# Antibody Fv substitutions against a Hyphomicrobiales aryl-sulfate sulfotransferase

The surface covered by the binder consisted of several helical stretches, a short connecting loop and a long loop rich in proline, with acidic and basic side chains scattered among hydrophobic ones. It belonged to an aryl-sulfate sulfotransferase from Hyphomicrobiales, and the sequence used may be just one domain of that protein.

Target sequence: MTSALKKRSAIIGGQKSSVSLEDDFWNAFVEIADARQMTLSDLLTAIDDKRRNGNLSSAVRVFVLQEVLAGRLGPKPAEPPPRRYRRVSASLDL

Starting Fv: VH: QVQLKQSGPGLVAPSQSLSITCTVSGFSLTYNGVSWVRQPPGKGLEWLGVIWSDGLAFYNSALKSRLTISKDNSKSQVFLKMNSLQSEDTARYYCASKYGYYSGMDYWGQGTSVTVSA VL: DVLMTQSPLSLPVSLGDQASISCRSSQSLVSKYGNTYLEWYLQKPGQSPKLLIYKVSNRASGVPNRFSGSGSGTDFTLKISRVEAEDLGVYYCFQTMKKPYTFGGGTKLEIK

Backbone model:
Amino acid sequence: MTSALKKRSAIIGGQKSSVSLEDDFWNAFVEIADARQMTLSDLLTAIDDKRRNGNLSSAVRVFVLQEVLAGRLGPKPAEPPPRRYRRVSASLDL
Amino acid sequence: QVQLKQSGPGLVAPSQSLSITCTVSGFSLTYNGVSWVRQPPGKGLEWLGVIWSDGLAFYNSALKSRLTISKDNSKSQVFLKMNSLQSEDTARYYCASKYGYYSGMDYWGQGTSVTVSA
Amino acid sequence: DVLMTQSPLSLPVSLGDQASISCRSSQSLVSKYGNTYLEWYLQKPGQSPKLLIYKVSNRASGVPNRFSGSGSGTDFTLKISRVEAEDLGVYYCFQTMKKPYTFGGGTKLEIK
């Protein structure tokens, strides 16, 4: 069975609205709101205000993905090594 | 090397505004948040607010009517602005990096000493 | 606000002693997700604070293993197994469970 989209009601900018998210995305989003000490409505409104294209559910999904990939929900990653650009420089002959 | 370097005025007249700039190096403001903390002379630490990597900020509710935190990612600068200063606002003001939700304020600026007096 | 109470306020030690610093919160620091938002900082005289411990027991990068944090719910402890001269200063606990985030009053670790 696929991961089901679940419709969830929210107040966004003072208006009733909804987002449709899979449980893993929703649970991560709720955790981020808790960690930032924001209501779900406030965080949804902030994401809605910043989006350029796509629907709100897609914008929330991308937001959650970016937070997870950055490692902000998990343990602090080891300090990254200094930047290394030399591996791709062969294609930029200047 | 991660570094947070602070600038701003040392002496401020009552009822005036404070502006402190925190210039960061060794990390990007698109990956790290920055917190602000103050310490009155001879006293403990007070958290003021944070600006997250995506530009969303929140504040100590006792101060939020007078306090603005903003940033310029391209200049690697975070700004603290506080209006209507009174003698109780005399303190050393620090900026500190904050990477994740569960890790602490891991790198700190040197602090900016602010005295509010006529 | 969450009140963070530290004890003792001053802790005189000899170098090489074990030291133990207590922090108690007026409310649980445990989130719905089982994370406990408690941090420890050291401020040496004339210096900025430095992070020692996050999430109760995790040492920050470069912090020696003689520092250990423990506790749960509302009661937390920082231990230093053998105090060195560079460990002297004021220790603060800090909670990020509830707004406003609040520090403890500090514990000064000093030479006997």
């Amino acid at each position: 069975m696929t991961s089901a989209l679940k419709k969830r009601s929210a107040i966004i900018g003072g208006q009733k609205s909804s987002v449709s998210l899979e449980d893993d995305f929703w649970n991560a989003f709720v955790e981020i709101a808790d960690a930032r000490q924001m209501t779900l409505s406030d965080l949804l409104t902030a994401i809605d205000d910043k989006r350029r294209n796509g629907n709100l559910s897609s914008a929330v999904r991308v937001f959650v993905l970016q937070e997870v990939l950055a490692g902000r929900l998990g343990p602090k990653p080891a300090e990254p090594p200094p930047r290394r650009y030399r591996r791709v420089s062969a294609s930029l002959d200047l | 090397q991660v570094q947070l370097k602070q600038s701003g005025p040392g002496l401020v007249a009552p009822s005036q505004s404070l502006s402190i700039t925190c210039t960061v190096s060794g990390f990007s403001l698109t990956y790290n948040g920055v917190s602000w903390v103050r310490q009155p002379p001879g006293k403990g630490l007070e958290w003021l607010g944070v600006i997250w990597s995506d530009g969303l900020a929140f504040y100590n509710s006792a101060l939020k009517s007078r306090l603005t935190i903003s940033k310029d990612n391209s200049k690697s600068q975070v700004f603290l602005k506080m209006n209507s200063l009174q003698s109780e606002d005399t303190a050393r003001y620090y900026c500190a990096s904050k990477y994740g939700y569960y890790s602490g304020m891991d790198y700190w600026g040197q602090g900016t000493s602010v005295t509010v007096s006529a | 606000d969450v009140l963070m109470t530290q004890s003792p306020l001053s802790l005189p030690v000899s170098l090489g002693d074990q030291a133990s610093i207590s922090c108690r919160s007026s409310q649980s620091l445990v989130s719905k997700y089982g994370n406990t938002y408690l941090e420890w900082y050291l401020q040496k005289p004339g210096q900025s604070p430095k992070l020692l411990i996050y999430k109760v027991s995790n040492r920050a990068s470069g912090v020696p293993n003689r520092f250990s944090g423990s506790g749960s719910g509302t009661d937390f402890t920082l231990k230093i197994s053998r105090v060195e001269a560079e460990d002297l200063g004021v220790y603060y606990c800090f909670q990020t469970m509830k707004k406003p985030y609040t520090f403890g009053g500090g514990t000064k670790l000093e030479i006997k």

All structures and outcomes here were computed, and none was checked by experiment. Binder residues carry H: for the heavy chain or L: for the light chain, and target residues have no prefix. Numbering is sequential along each chain and follows no antibody scheme. A script chose the substitutions and applied them to the parent, meaning the best design up to that point.

## Trial 1: H:Y101H and L:Y33F

H:Y101 in CDR-H3 became a smaller histidine, and L:Y33 in CDR-L1 lost its hydroxyl to become phenylalanine. Neither tyrosine had assignable contacts, because the starting Fv could not be placed reliably on the target.

The variant scored about level with the parent and was set aside. Its placement was also uncertain, leaving no interface to interpret.

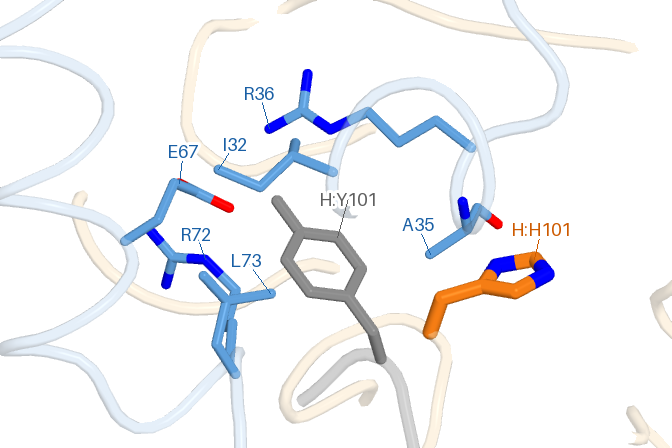
H:Y101H is shown with target I32, A35, R36, E67, R72 and L73, with the old side chain in gray, the new one in orange and the target residues in blue. In every panel, a dashed line is a polar contact in that particular model; the description keeps to bonds found in a majority of the models.

## Trial 2: H:G55A

This substitution added a methyl group to H:G55 in CDR-H2, a residue with no established partner on the target.

The predicted effect was neutral, and the parent was kept. Alanine restricts a backbone more than glycine does, but no dependable binding mode emerged.

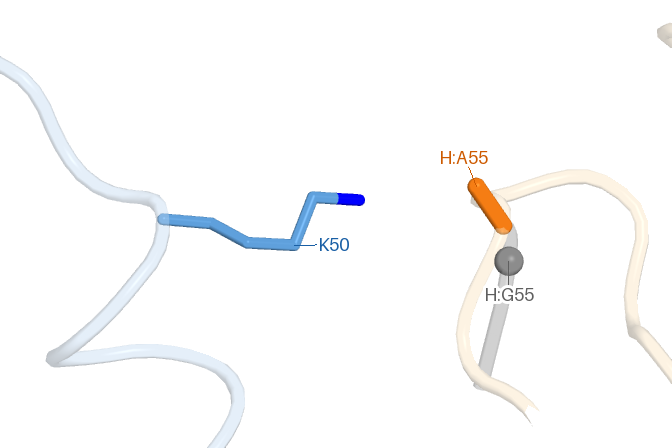
H:G55A is shown with target K50.

## Trial 3: H:Y99R and H:D106E

In CDR-H3, the aromatic H:Y99 became a positively charged arginine, and H:D106 was lengthened to glutamate. What the old residues touched was unknown.

The modelled interaction got neither stronger nor weaker, so neither substitution was retained. The position of the Fv on the target remained unresolved.

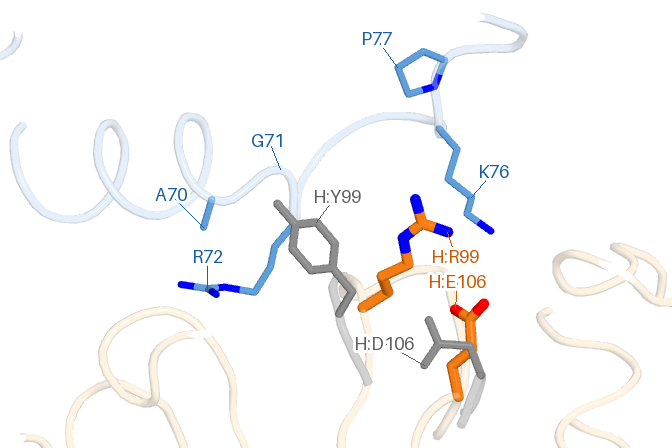
H:Y99R and H:D106E appear with target A70, G71, R72, K76 and P77.

## Trial 4: H:Y107H

Histidine replaced H:Y107 at the end of CDR-H3, another position whose contacts could not be read from the parent.

In silico, the two designs performed about equally, and the tyrosine stayed. The variant's orientation was too doubtful to assign the histidine a partner.

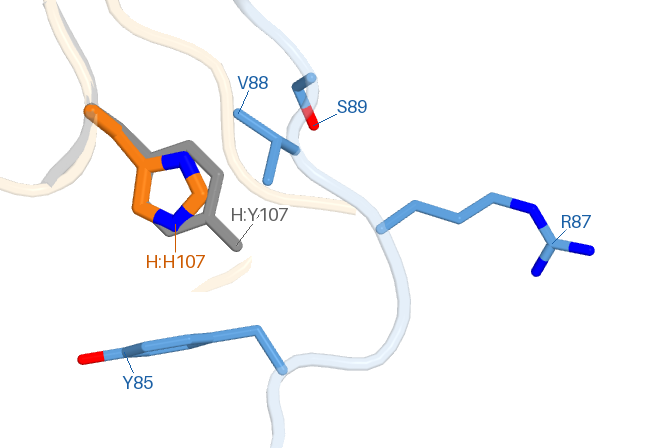
H:Y107H is drawn with target Y85, R87, V88 and S89, with the old binder superimposed on the new pose.

## Trial 5: H:G33D and H:Y102F

H:G33 in CDR-H1 acquired an acidic side chain, and H:Y102 in CDR-H3 lost its hydroxyl. Neither had defined contacts beforehand.

The variant scored above the parent and replaced it, carrying both substitutions forward. An interface could now be described: H:D33 formed a salt bridge with R72, and H:F102 rested against L73 and G74. A carboxylate complements arginine and a phenyl ring suits leucine, so the pair may have helped the Fv settle on the start of the long loop. Their individual contributions were not separated.

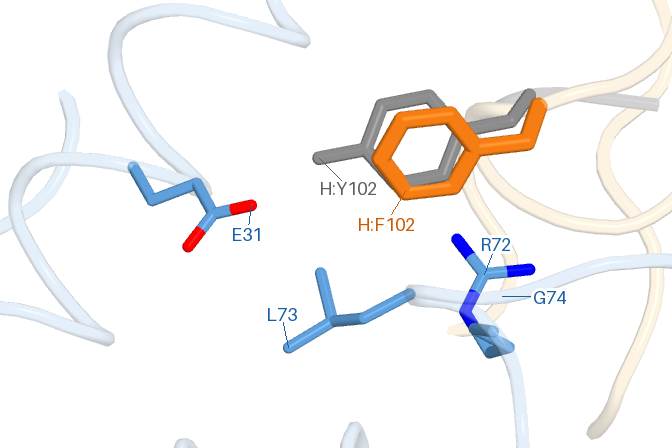
H:Y102F is shown with target E31, R72, L73 and G74.

## Trial 6: H:T30S, H:G100W and H:D106E

Serine replaced H:T30 in CDR-H1, which had no consistent contact with the target. In CDR-H3, tryptophan replaced H:G100, which only grazed R72, and glutamate replaced H:D106, which formed a salt bridge with K76.

The modelled interaction got much stronger, and this variant became the parent. H:S30 still had no regular partner, and H:E106 kept the bridge to K76. H:W100 lay against R72, P75, K76 and P77 and hydrogen-bonded to the G74 backbone.

Elsewhere, H:F27 met P80, H:S53 hydrogen-bonded to E67, and the H:Y99 backbone bonded to R72. Hydrogen bonds from the H:Y31 backbone to R72 and from H:Y99 to the A70 backbone disappeared, as did the packing of H:Y101 against R36. A broad indole suits proline rings and the aliphatic stems of basic residues, which offered a plausible explanation, although the gain could be credited only to the three substitutions together.

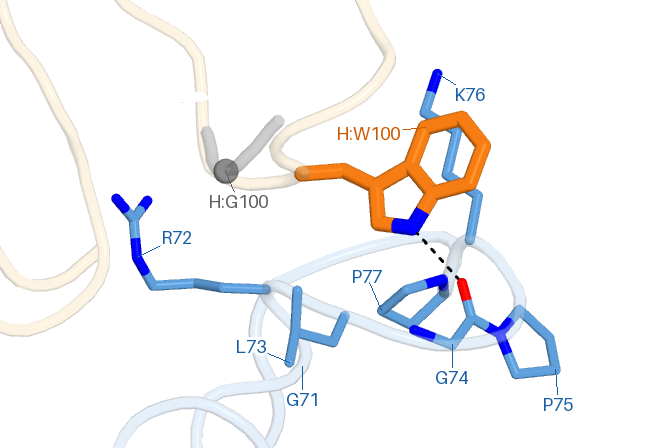
H:G100W is shown with the target stretch from G71 to P77.

## Trial 7: H:Y99T, H:W100E and L:Y37N

Three aromatic residues became smaller polar or charged ones. H:Y99 had lain along P77, E79 and P80, hydrogen-bonding to the P77 backbone and, through its own backbone, to R72. H:W100 had covered R72 and P75 through P77 and bonded to G74. L:Y37 in CDR-L1 had both packed against and hydrogen-bonded to D34.

The predicted effect was strongly negative, and the parent stood. The variant had no reliable placement. Lost aromatic surface on both the loop and the helix was a likely cause, but no single substitution could be blamed.

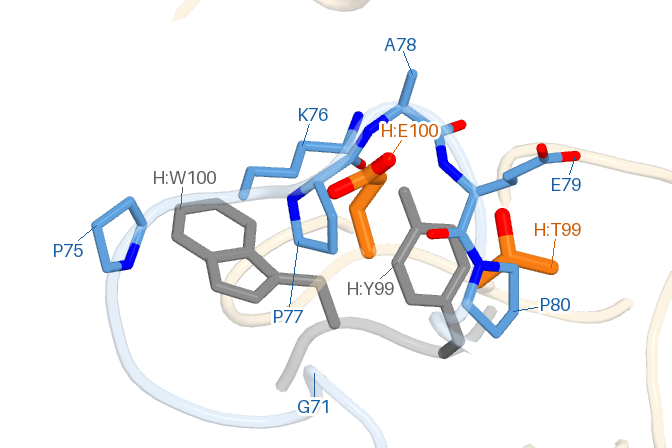
H:Y99T and H:W100E are overlaid on the parent's pose, with target G71 and P75 through P80.

## Trial 8: H:D33Q and L:Y101V

H:D33, the salt-bridge partner of R72, became a neutral glutamine. Valine replaced L:Y101 in CDR-L3, which had leaned on Q37 and hydrogen-bonded to it.

The variant scored about the same as the parent and was not adopted. H:Q33 made no lasting contact, while L:V101 still touched Q37 without the hydrogen bond. Bonds from H:S53 to E67 and from H:Y101 and the H:Y99 backbone to R72 were lost. In exchange, the H:Y31 backbone bonded to R72, L:N35 bonded to E31, and H:Y101 packed against R36. These shifts may have offset one another, and the salt bridge appeared dispensable in this setting.

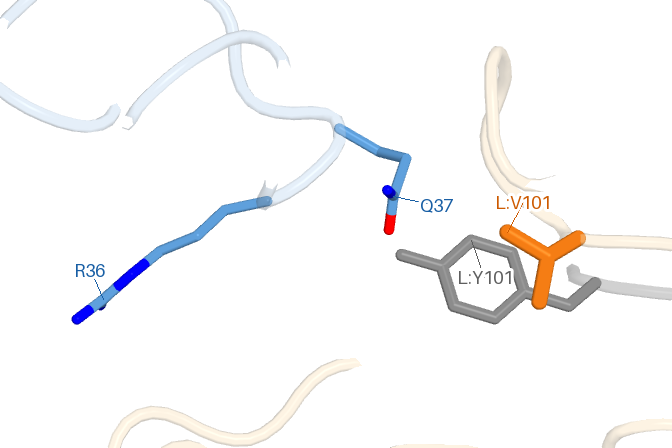
L:Y101V appears with target R36 and Q37.

## Trial 9: H:F58H

H:F58 in CDR-H2, which sat against M38, was changed to histidine.

This substitution was predicted to stabilize the complex, and the variant became the parent. H:H58 stayed against M38, and H:W100 gained contact with L73. The improvement belonged to this substitution alone, yet the local contacts did not explain it. A smaller, more polar ring may have let the Fv sit a little differently.

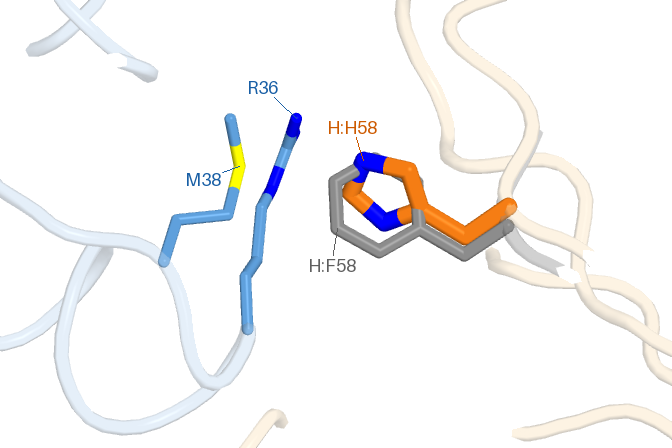
H:F58H is shown with target R36 and M38.

## Trial 10: H:N32Y and L:Y37E

H:N32 in CDR-H1, which only brushed R72, became a bulky tyrosine. Glutamate replaced L:Y37, whose ring and hydrogen bond had engaged D34.

The variant scored far below the parent and was dropped. Its binding mode could no longer be determined. A carboxylate beside D34 would be expected to repel it, and, as in trial 7, the ring of L:Y37 was gone. Crowding by H:Y32 could also have contributed.

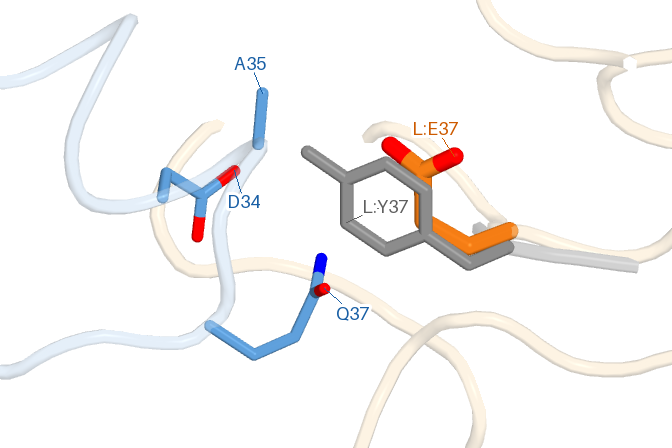
L:Y37E is overlaid on the parent's pose, with target D34, A35 and Q37.

## Trial 11: H:W52E, H:H58Y and H:Y99S

In CDR-H2, glutamate replaced H:W52, which lay against R36, and tyrosine replaced H:H58, which touched M38. Serine replaced H:Y99, which spanned P77, E79, P80 and P81 and made hydrogen bonds with R72 and P77.

Together they were predicted to destabilize the complex severely, and none was kept. No trustworthy arrangement remained, even though glutamate could in principle pair with R36. Removing large rings from separate parts of the interface probably cost packing, though the effects were not isolated.

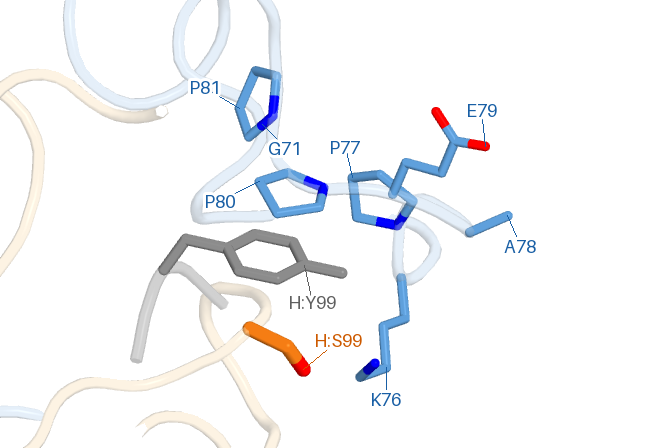
H:Y99S is superimposed on the parent's pose, with target G71 and K76 through P81.

## Trial 12: H:D33R and H:Y99D

Arginine reversed the charge of H:D33, which had paired with R72. Aspartate took the place of H:Y99, which had lain along P77 and E79 through P81.

The modelled interaction got much weaker, leaving the parent in place. The Fv's position was too uncertain to give new contacts. Like charges may have repelled at both sites, H:R33 near R72 and H:D99 near E79, and the tyrosine ring was again missing.

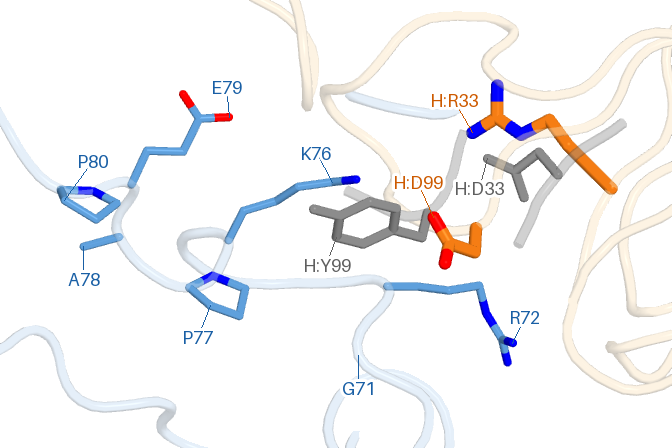
H:Y99D and H:D33R are drawn with target G71, R72 and K76 through P80.

## Trial 13: H:Y99S and H:Y101V

Serine replaced H:Y99 on the proline-rich stretch, and valine replaced H:Y101. The latter tyrosine had nestled among I32, A35, E67, R72 and L73, with hydrogen bonds to R36, E67 and R72 and a backbone-to-backbone bond with R72.

This variant underperformed the parent in silico by a wide margin and was discarded. Both new residues kept their backbone bonds to R72, but H:S99 lost its hold on the prolines, and H:V101 touched only A35, R72 and L73, without side-chain hydrogen bonds. H:F27 also left P80, H:W100 left L73 and H:F102 left E31. New contacts from L:Y37 to A35 and L:Y54 to K76 did not compensate. Since the backbone bonds survived, the decline suggested that one or both tyrosine side chains mattered greatly.

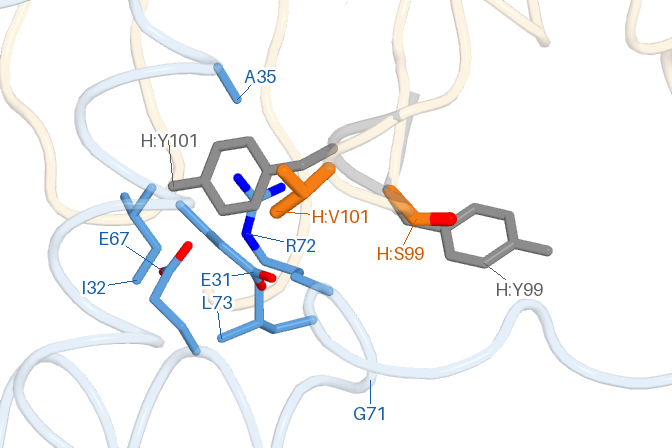
H:Y101V and H:Y99S appear with target E31, I32, A35, E67, G71, R72 and L73.

## Trial 14: H:N32H, H:F102W and H:E106K

Histidine replaced H:N32, in marginal contact with R72, and tryptophan replaced H:F102, which rested on E31 and L73. Lysine reversed the charge of H:E106, the salt-bridge partner of K76.

The net predicted effect was negligible, and the parent was retained. H:H32 skimmed R72 and P81, H:W102 lay against E31 and A35, and H:K106 had no stable partner. H:Y99 gained G71, while L:Y37 reached A35 and bonded to the D34 backbone. H:F27 lost P80, and H:W100 lost L73. Either the bridge to K76 contributed little or the new contacts made up for it.

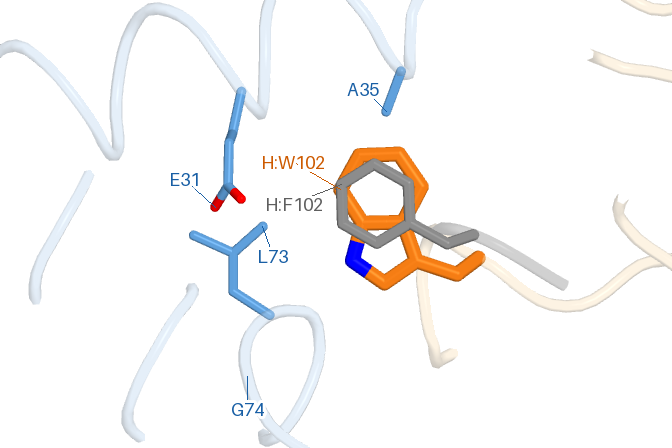
H:F102W is shown with target E31, A35, L73 and G74.

## Trial 15: H:W52Y and H:Y107W

H:W52, which lay against R36, became tyrosine, and H:Y107, which lay against P80, became tryptophan.

The variant scored on a par with the parent and was not carried forward. Both rings kept their partners. H:Y52 added a hydrogen bond to the R36 backbone, while L:K99 lost its bond to the Q37 backbone. Both positions seemed to tolerate a different large aromatic residue.

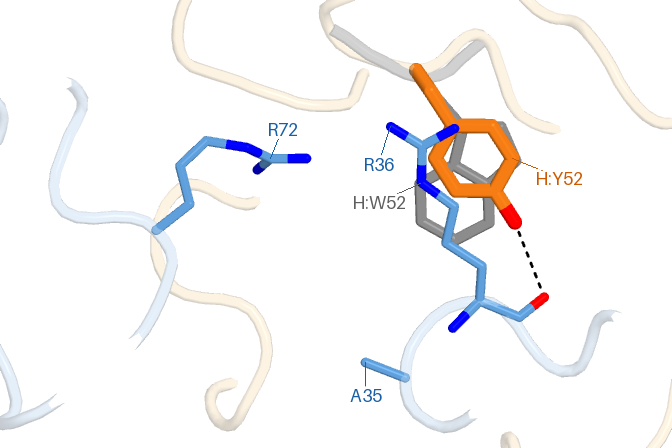
H:W52Y is drawn with target A35, R36 and R72.

## The final design

The best design came from trial 9 and carried H:T30S, H:G33D, H:F58H, H:G100W, H:Y102F and H:D106E, with the light chain unchanged. It scored far above the starting Fv, and its interface was predicted with confidence.

Final Fv: VH: QVQLKQSGPGLVAPSQSLSITCTVSGFSLSYNDVSWVRQPPGKGLEWLGVIWSDGLAHYNSALKSRLTISKDNSKSQVFLKMNSLQSEDTARYYCASKYWYFSGMEYWGQGTSVTVSA VL: DVLMTQSPLSLPVSLGDQASISCRSSQSLVSKYGNTYLEWYLQKPGQSPKLLIYKVSNRASGVPNRFSGSGSGTDFTLKISRVEAEDLGVYYCFQTMKKPYTFGGGTKLEIK

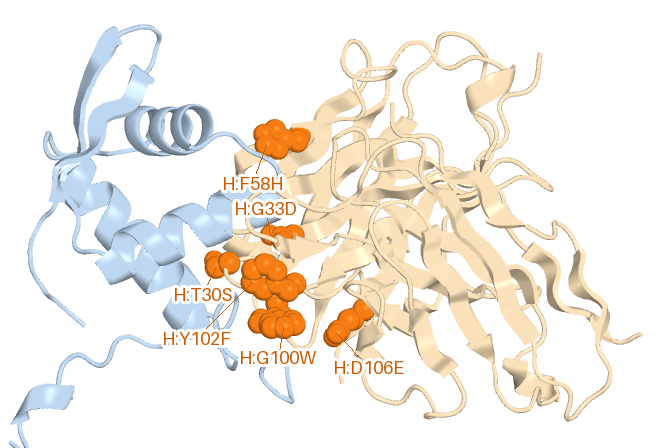
The whole final complex is shown with the target in pale blue, the binder in pale orange and the side chains that differ from the start as orange spheres.

## What the predictions favored

The predictions favored an aromatic CDR-H3: H:Y99 along the prolines from P77 to P81, H:W100 across R72 to P77, H:Y101 between the helices and R72, and phenylalanine or tryptophan at H:102 near E31. In CDR-H2, they preferred histidine to phenylalanine at H:58 beside M38 and accepted tryptophan or tyrosine at H:52 against R36. The untested H:D54 formed a salt bridge with that same arginine. The light chain offered hydrogen-bonding groups to D34 through L:S31, L:N35 and L:Y37, while CDR-L3 held Q37.

Acidic residues at H:33 and H:106 complemented R72 and K76, but each salt bridge was lost in a variant that held level. Every large predicted decline involved replacing H:Y99 or L:Y37 with a nonaromatic residue, always alongside other substitutions. The changes to avoid were therefore those that stripped rings from the interface, and probably those that put like charges beside D34, R72 or E79.